# Designing a small binder for an IS200-like transposase domain

A tryptophan on a β-strand is the landmark of this site, with neighboring strands and a helix around it. The target is a transposase IS200-like domain-containing protein from Bacteroidota, and the binder is a 92-residue minibinder.

Target sequence: MSSKYKVGEAAIPHFITFPVVGWIDVFTREYYKEIIVDSLQYCQESKGMILHAWIVMTNHMHLIVSSNSNKIENIVRDFKKFTSKQIIKSVENNPEESRREWMLNIFRYVGGNNKNNTA

Starting binder: QKKSKKEQVFRYSSGDYTATINEFEAKDNGYAEFEFSANGDEVFIFVNADMKKKEALRVILLLLELTEEYEKDGSAEMLREFKEAIKKLLLQ

The predicted pose of the binder on its target:
Amino acid sequence: MSSKYKVGEAAIPHFITFPVVGWIDVFTREYYKEIIVDSLQYCQESKGMILHAWIVMTNHMHLIVSSNSNKIENIVRDFKKFTSKQIIKSVENNPEESRREWMLNIFRYVGGNNKNNTA
Amino acid sequence: QKKSKKEQVFRYSSGDYTATINEFEAKDNGYAEFEFSANGDEVFIFVNADMKKKEALRVILLLLELTEEYEKDGSAEMLREFKEAIKKLLLQ
């Protein structure tokens, strides 16, 4: 009989879906897909994410993930926050992005409304 | 230098859909990449390269099945074709 902490639901693989803020089709460009790879590597190295498989669509992605040391909800939250920040930063800094101003306006509008609507 | 360290293991086409399976030689911590394309759109699926090939294919199939059930619009047909490509590879 074990007297240690039981492994919770975080160790069980979870199917997670998240869209890009505003459902913008950022992943039609290879440049932005590379941000996903970097973000996933960061979460695996620094946040305890165990990544089993993932798929990137044009404006959202799906993951099969688990956690070895943290609640899966925290892992997902950190991944979403980090990735969104990196995407916005990359849109701001991409000289080849003709949609830059339009995309940034959508990101600001959706991001602000989501925070302001929290009760 | 060479961008094409990838080796294509399998290429499958059905109608407008093409599935290309590539295998990276990035050992220890690389990913096995599965590239799917249709009408100029590309979908990338990655698994941990530590998995044996048949297990990786089964995880990808599970991912595609779950994704298809989540997607209830035009993407479902594309995902179904990708699933069929993976099923063919599993039968080899």
């Amino acid at each position: 009989m074990s007297s240690k902490y039981k492994v919770g639901e975080a160790a069980i693989p979870h199917f997670i879906t998240f869209p890009v803020v505003g459902w913008i089709d950022v992943f039609t460009r290879e440049y932005y897909k590379e941000i996903i790879v970097d973000s996933l590597q960061y979460c695996q190295e620094s946040k305890g994410m165990i990544l089993h498989a993932w798929i990137v669509m044009t404006n959202h992605m799906h993951l099969i993930v688990s956690s070895n040391s943290n609640k899966i909800e925290n892992i997902v939250r950190d991944f979403k926050k980090f990735t969104s920040k990196q995407i916005i930063k990359s849109v701001e800094n991409n000289p080849e992005e003709s949609r830059r101003e339009w995309m940034l306006n959508i990101f600001r509008y959706v991001g602000g409304n989501n925070k302001n609507n929290t009760a | 230098q060479k961008k094409s360290k990838k080796e294509q293991v399998f290429r499958y086409s059905s109608g407008d859909y093409t599935a290309t399976i590539n295998e990276f030689e990035a050992k220890d911590n690389g990913y096995a990449e599965f590239e799917f394309s249709a009408n100029g759109d590309e979908v990338f699926i990655f698994v941990n390269a530590d998995m044996k090939k048949k297990e990786a294919l089964r995880v990808i199939l599970l991912l595609l099945e779950l994704t298809e059930e989540y997607e209830k619009d035009g993407s479902a047909e594309m995902l179904r074709e990708f699933k069929e490509a993976i099923k063919k590879l599993l039968l080899q």

All structures and changes in binding described here are a computational model's predictions, not observations.

At the start, the binder's fourth strand pairs with the target strand carrying that tryptophan, W54, while the binder's first helix lies across the target's sheet. Each candidate is built from the running best and compared with it. Changed residues always belong to the binder.

## The paired strand and the helix beside it

The first candidate is V43->L + F46->N. V43 rests against target I55 and M57, while F46 lies on target W54 and hydrogen-bonds to it, backbone to backbone. The pair is inferior by the score and yields no reliable pose, leaving no contacts to explain why.

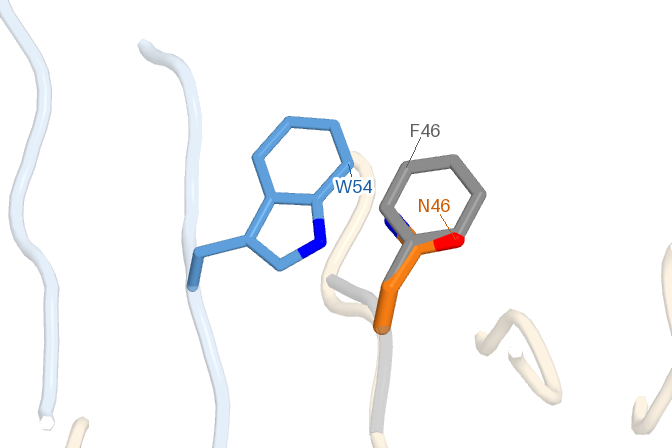
F46->N beside target W54, with the old side chain gray, the new one orange and target residues blue. Each close-up shows one of several predicted models, with close polar atoms joined by dashes; the text follows the consensus of the predictions, so the two can differ.

Next comes V43->A + L63->V + E71->P. Besides V43, this alters helix residue L63, which touches target F15, A53, W54, I55 and I64, and loop residue E71, which hydrogen-bonds to target H60 and H62. The set is computed to be unfavorable, and its placement is uncertain. Smaller side chains may leave gaps, and proline cannot replace glutamate's hydrogen bonds.

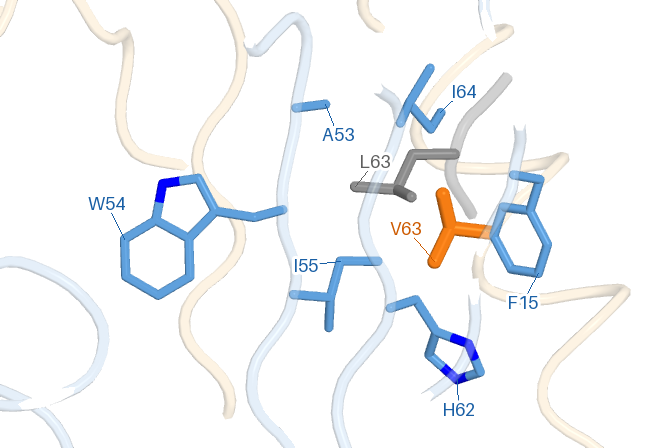
L63->V among target F15, A53, W54, I55, H62 and I64.

I45->K + L63->M alters two residues that touch target I55. It is expected to hurt, and no dependable complex emerges. Lysine may bring charge into a nonpolar patch, or flexible methionine may fit less well than leucine.

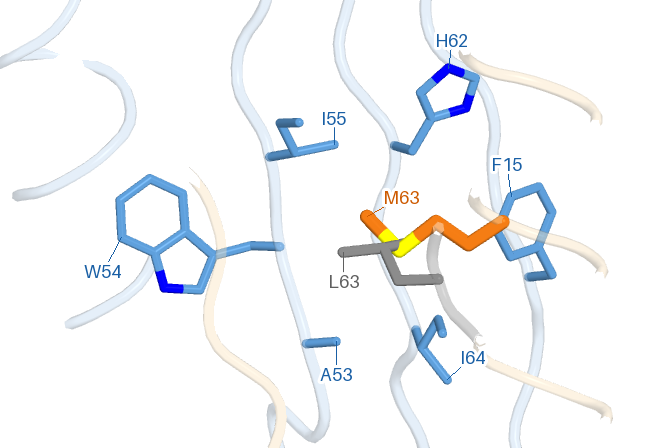
L63->M among target F15, A53, W54, I55, H62 and I64.

In A38->K + F44->E + M51->Y, A38 has no lasting target contact, F44 leans on target K33 and pairs with the backbone of target V56, and M51 touches target H52. This candidate is superior by the score and becomes the running best. E44 keeps the pairing and forms a salt bridge with target K33, despite the like charge of target E30 nearby. Y51 adds a hydrogen bond to target H52, which binder N48 now also touches, while K38 makes no steady contact. The new polar interactions plausibly share the credit.

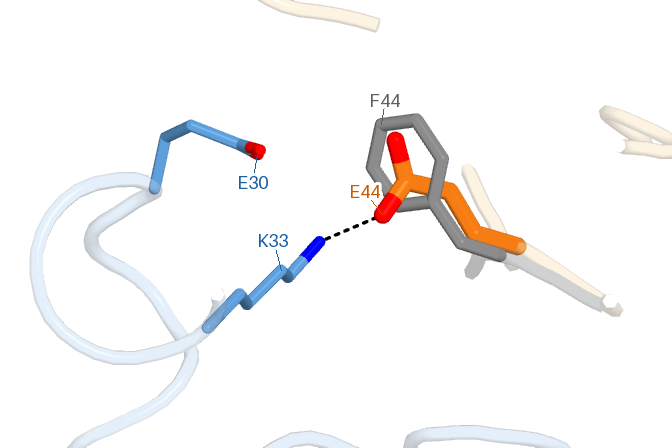
F44->E near target E30 and K33.

## The rim and the anchors on the sheet

Q1->M + N29->E + E71->G replaces Q1, which grazes target E30, N29, which grazes target V37 and Q41, and E71, the partner of target H60 and H62. The result is computed to be strongly unfavorable, with no trustworthy pose. Losing the hydrogen bonds to the histidines is one possible cause.

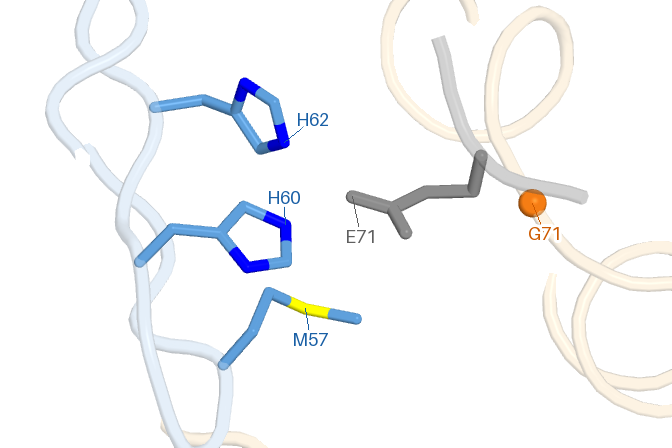
E71->G, laid onto the earlier pose, with target M57, H60 and H62.

E44->A + F46->P + V47->A alters strand residues that contact target K33 and V56, W54, and A53, respectively. It is expected to hurt greatly, and the model cannot settle on a placement. Proline lacks the backbone NH used in strand pairing, and the alanines probably give up a salt bridge and some packing.

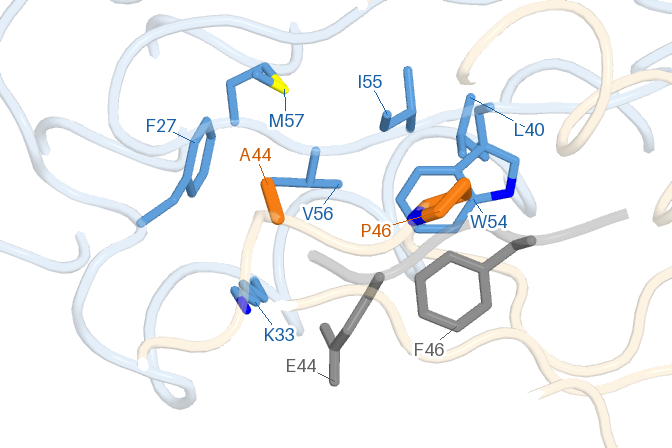
E44->A + F46->P, laid onto the earlier pose, with target K33, W54, I55 and V56 among the residues drawn.

Consider Q1->Y + L63->T + Y70->T. Q1 skims target E30, L63 sits among target A53, W54, I55, H62 and I64, and Y70 covers target T17 and H62. The candidate is inferior by the score. Y1 reaches target V37, but T63 retains only target I55 and T70 only target H62. Binder V47 and N48 lose contacts too. The threonines seem too small to cover the sheet.

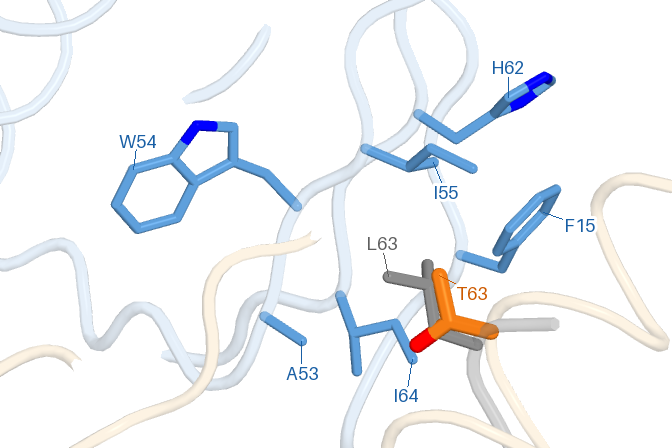
L63->T among target F15, A53, W54, I55, H62 and I64.

In N29->M + E35->K + D50->K, only N29 starts with any regular contact, a light one with target V37 and Q41. The combination is computed to be favorable and is carried forward. M29 settles against target Q41, K50 brushes target I50 and H52, and K35 has no steady partner. Methionine's reach toward the target helix may help, though the added positive charge could also contribute.

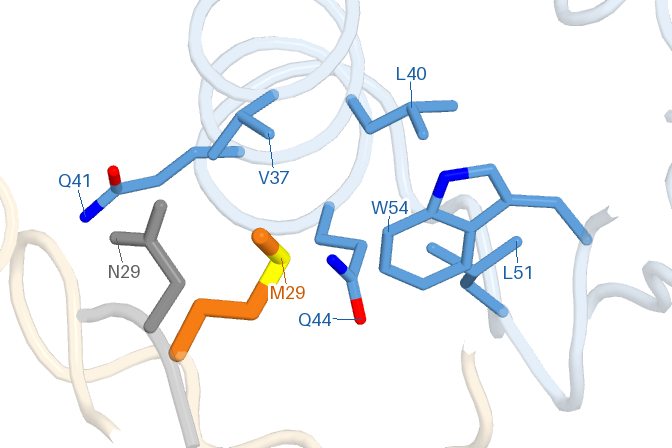
N29->M with target V37, L40, Q41, Q44, L51 and W54.

## Along the strand and its flanks

F46->H + Y51->N + L62->F alters the residue lying on target W54, the tyrosine bonded to target H52, and a leucine touching target Y5 and I64. It is far inferior by the score and gives no credible pose. Asparagine may be too short to replace the tyrosine, or phenylalanine may crowd the helix contact.

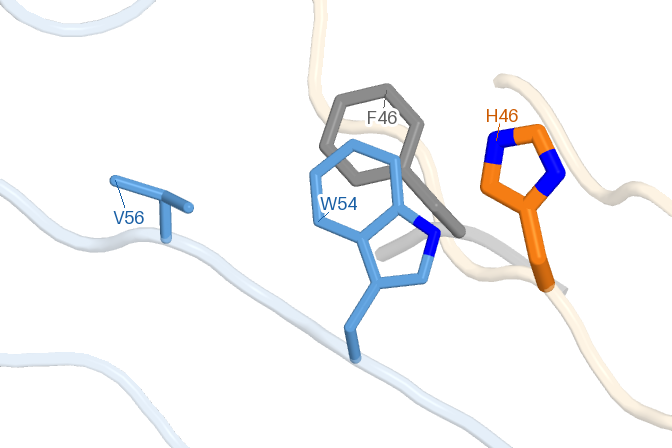
F46->H beside target W54 and V56.

With K27->M + E44->D, the starting contacts are a hydrogen bond from K27's backbone to target Q41 and E44's salt bridge with target K33. The computed effect is about neutral, so the running best stays. M27 only skims target Q41, while D44 keeps both the salt bridge and the pairing with target V56. Either acid appears to serve here.

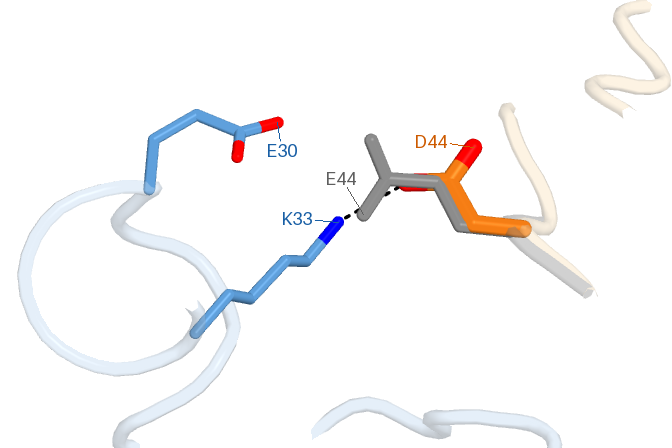
E44->D near target E30 and K33.

Y31->R + I45->E + E69->I replaces Y31, which lies against target V37 and W54, I45, which touches target I55, and E69, which has no steady contact. It is expected to hurt badly, and the pose is unresolved. Two charges aimed at largely nonpolar surfaces offer a likely reason, since burying a charge costs it its surrounding water.

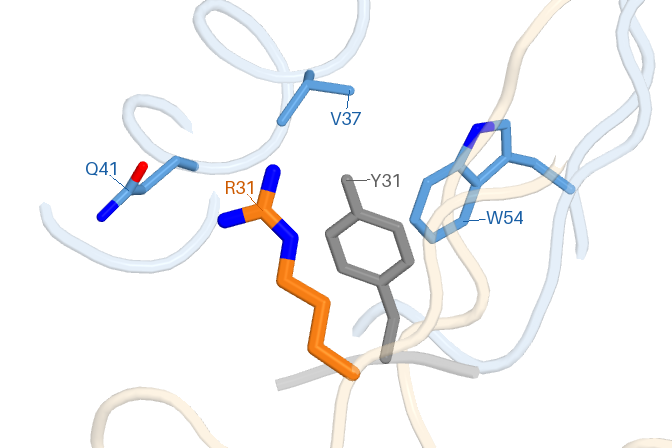
Y31->R, laid onto the earlier pose, with target V37, Q41 and W54.

I45->A + F46->N shrinks the neighbors of target I55 and W54. The pair is superior by the score and becomes the running best. A45 still touches target I55, and N46 keeps the packing and backbone bonding with target W54, although binder L63 loses target F15. The contacts do not explain the gain. F46->N also appeared in the first, inferior candidate, so its effect may depend on the accompanying changes.

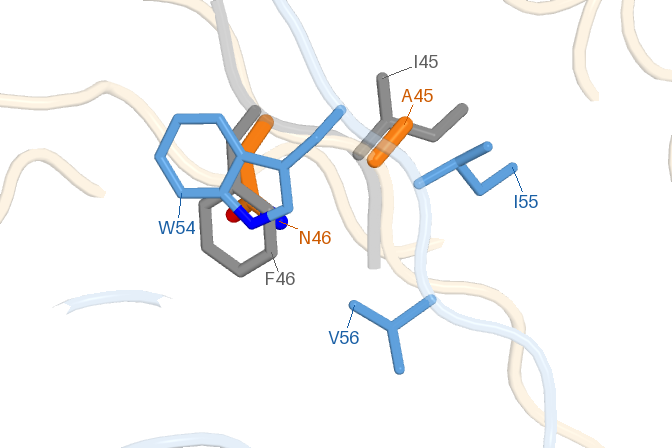
I45->A + F46->N with target W54, I55 and V56.

## The center of the sheet

In N46->M + L63->D + E71->Y, N46 pairs with target W54, L63 touches target A53, W54, I55 and I64, and E71 contacts target M57, H60 and H62. The set is computed to be highly unfavorable. The binder shifts: M46 now pairs with target V56, D63 hydrogen-bonds to target H60 and H62, and Y71 hardly reaches the target. Binder N48 loses its bonds to the backbone of target L51 and H52. Aspartate may be abandoning the nonpolar patch for polar partners, pulling the strand out of register.

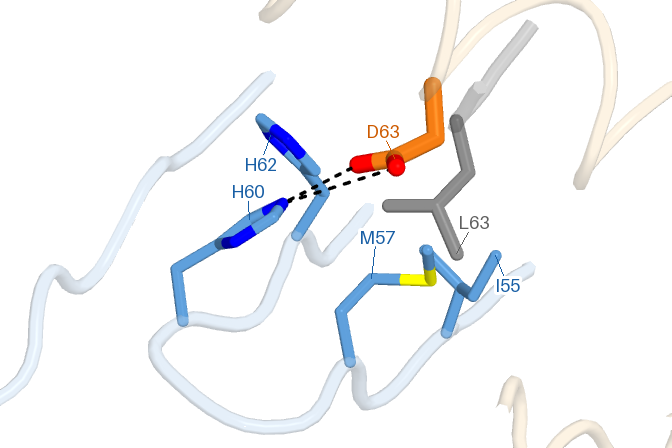
L63->D, with the old binder laid onto the new pose, near target I55, M57, H60 and H62.

E44->K + V47->A + L63->M alters the salt bridge to target K33, the contact with target A53, and the central leucine. It is far inferior by the score, with no convincing placement. Lysine would face a like charge in target K33, and the other two changes may loosen the packing.

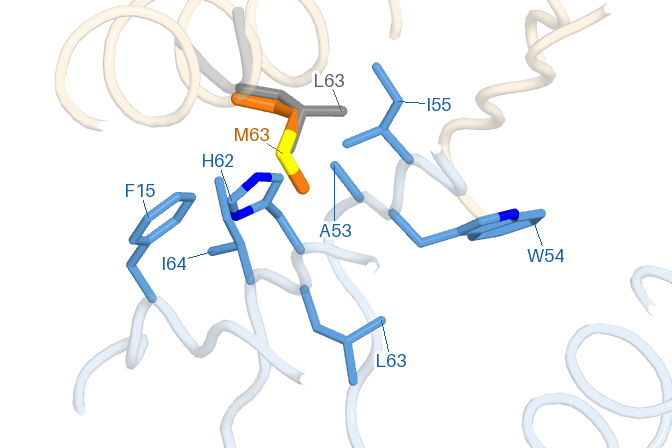
L63->M with target F15, A53, W54, I55, H62 and I64 among the residues drawn.

Y31->W + V43->I changes an aromatic residue on target V37 and W54 and a valine on target I55. It is expected neither to help nor to hurt appreciably, and is not kept. Both replacements retain those partners, suggesting tolerance for similar chemistry.

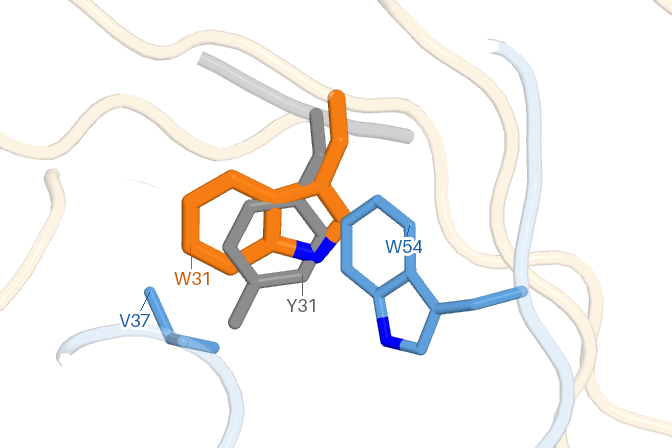
Y31->W against target V37 and W54.

## Around target I55

In V43->I + A45->L + K50->S, the first two residues touch target I55, and K50 brushes target I50, L51 and H52. The candidate is computed to be unfavorable. I43 and L45 still meet target I55, but S50 has no steady contact. Binder K27 gains target D38 and binder L63 regains target F15, while binder Y31 loses target V37 and binder T67 loses target I55. Since I43 was tolerated in the previous candidate, suspicion falls on the bulk of L45 or the loss of K50.

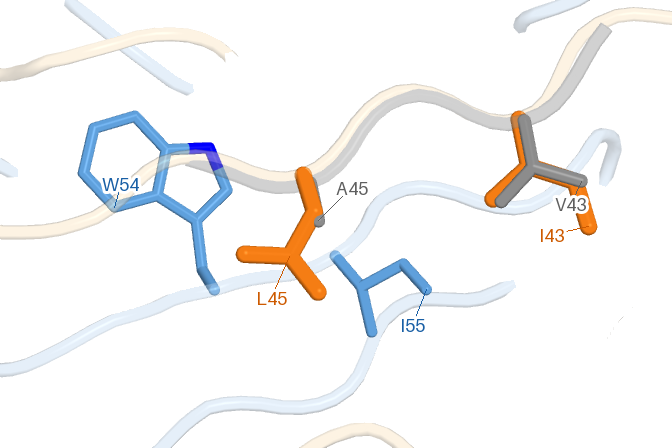
V43->I + A45->L beside target W54 and I55.

Y31->G + A45->E + V47->N replaces residues touching target V37 and W54, I55, and A53, respectively. It is expected to hurt severely, and no reliable pose is found. Glycine removes the aromatic cover, while the other changes put polar groups against nonpolar neighbors, and any of these could be responsible.

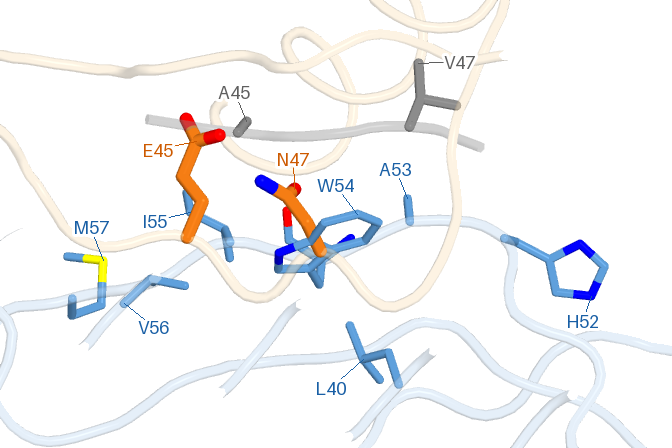
A45->E + V47->N, laid onto the earlier pose, with target A53, W54 and I55 among the residues drawn.

In A19->V + V43->L + K83->R, only V43 has a steady target contact, with I55. The candidate is superior by the score and is carried forward. L43 packs against target M57 instead, while V19 and R83 make no steady contact. Leucine's reach may help, but V43->L was also in the first, inferior candidate, and the other changes could act through the binder's own fold.

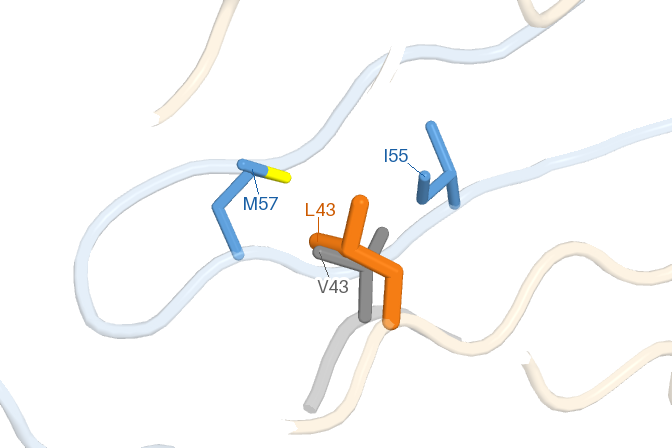
V43->L beside target I55 and M57.

## The whole interface

That last candidate is the best overall. It is far superior to the start by the score, and its interface is predicted with confidence.

Final binder: QKKSKKEQVFRYSSGDYTVTINEFEAKDMGYAEFKFSKNGDELEANVNAKYKKKEALRVILLLLELTEEYEKDGSAEMLREFREAIKKLLLQ

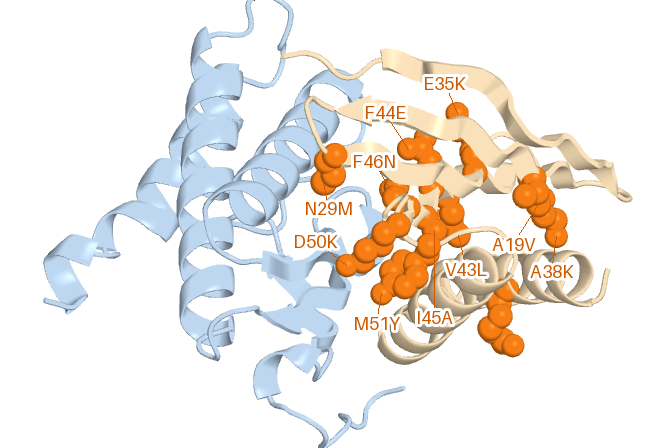
The final complex, with the target pale blue, the binder pale orange and side chains that differ from the start as orange spheres.

Because changes came in groups, the lessons for single positions are inferences. The predictions favor a binder strand paired with the target's, here through N46 to target W54 and N48 to target H52. Along that strand, they favor an acid at 44 for target K33, a small uncharged residue at 45, valine at 47, and a nonpolar residue at 43 near target I55 and M57.

On the binder helix, the predictions favor keeping L63 over target A53, W54, I55 and I64, since every candidate replacing it is inferior. L62, L66 and Y70 extend the cover, and E71 just beyond hydrogen-bonds to target H60 and H62. On the flanks, they favor an aromatic at 31 against target V37 and W54, methionine at 29 along the target helix, and tyrosine at 51 for target H52.

They argue against proline in the paired strand, charge at binder positions 45 or 63, loss of the acids at 44 and 71, and side chains too small to cover the nonpolar center of the sheet.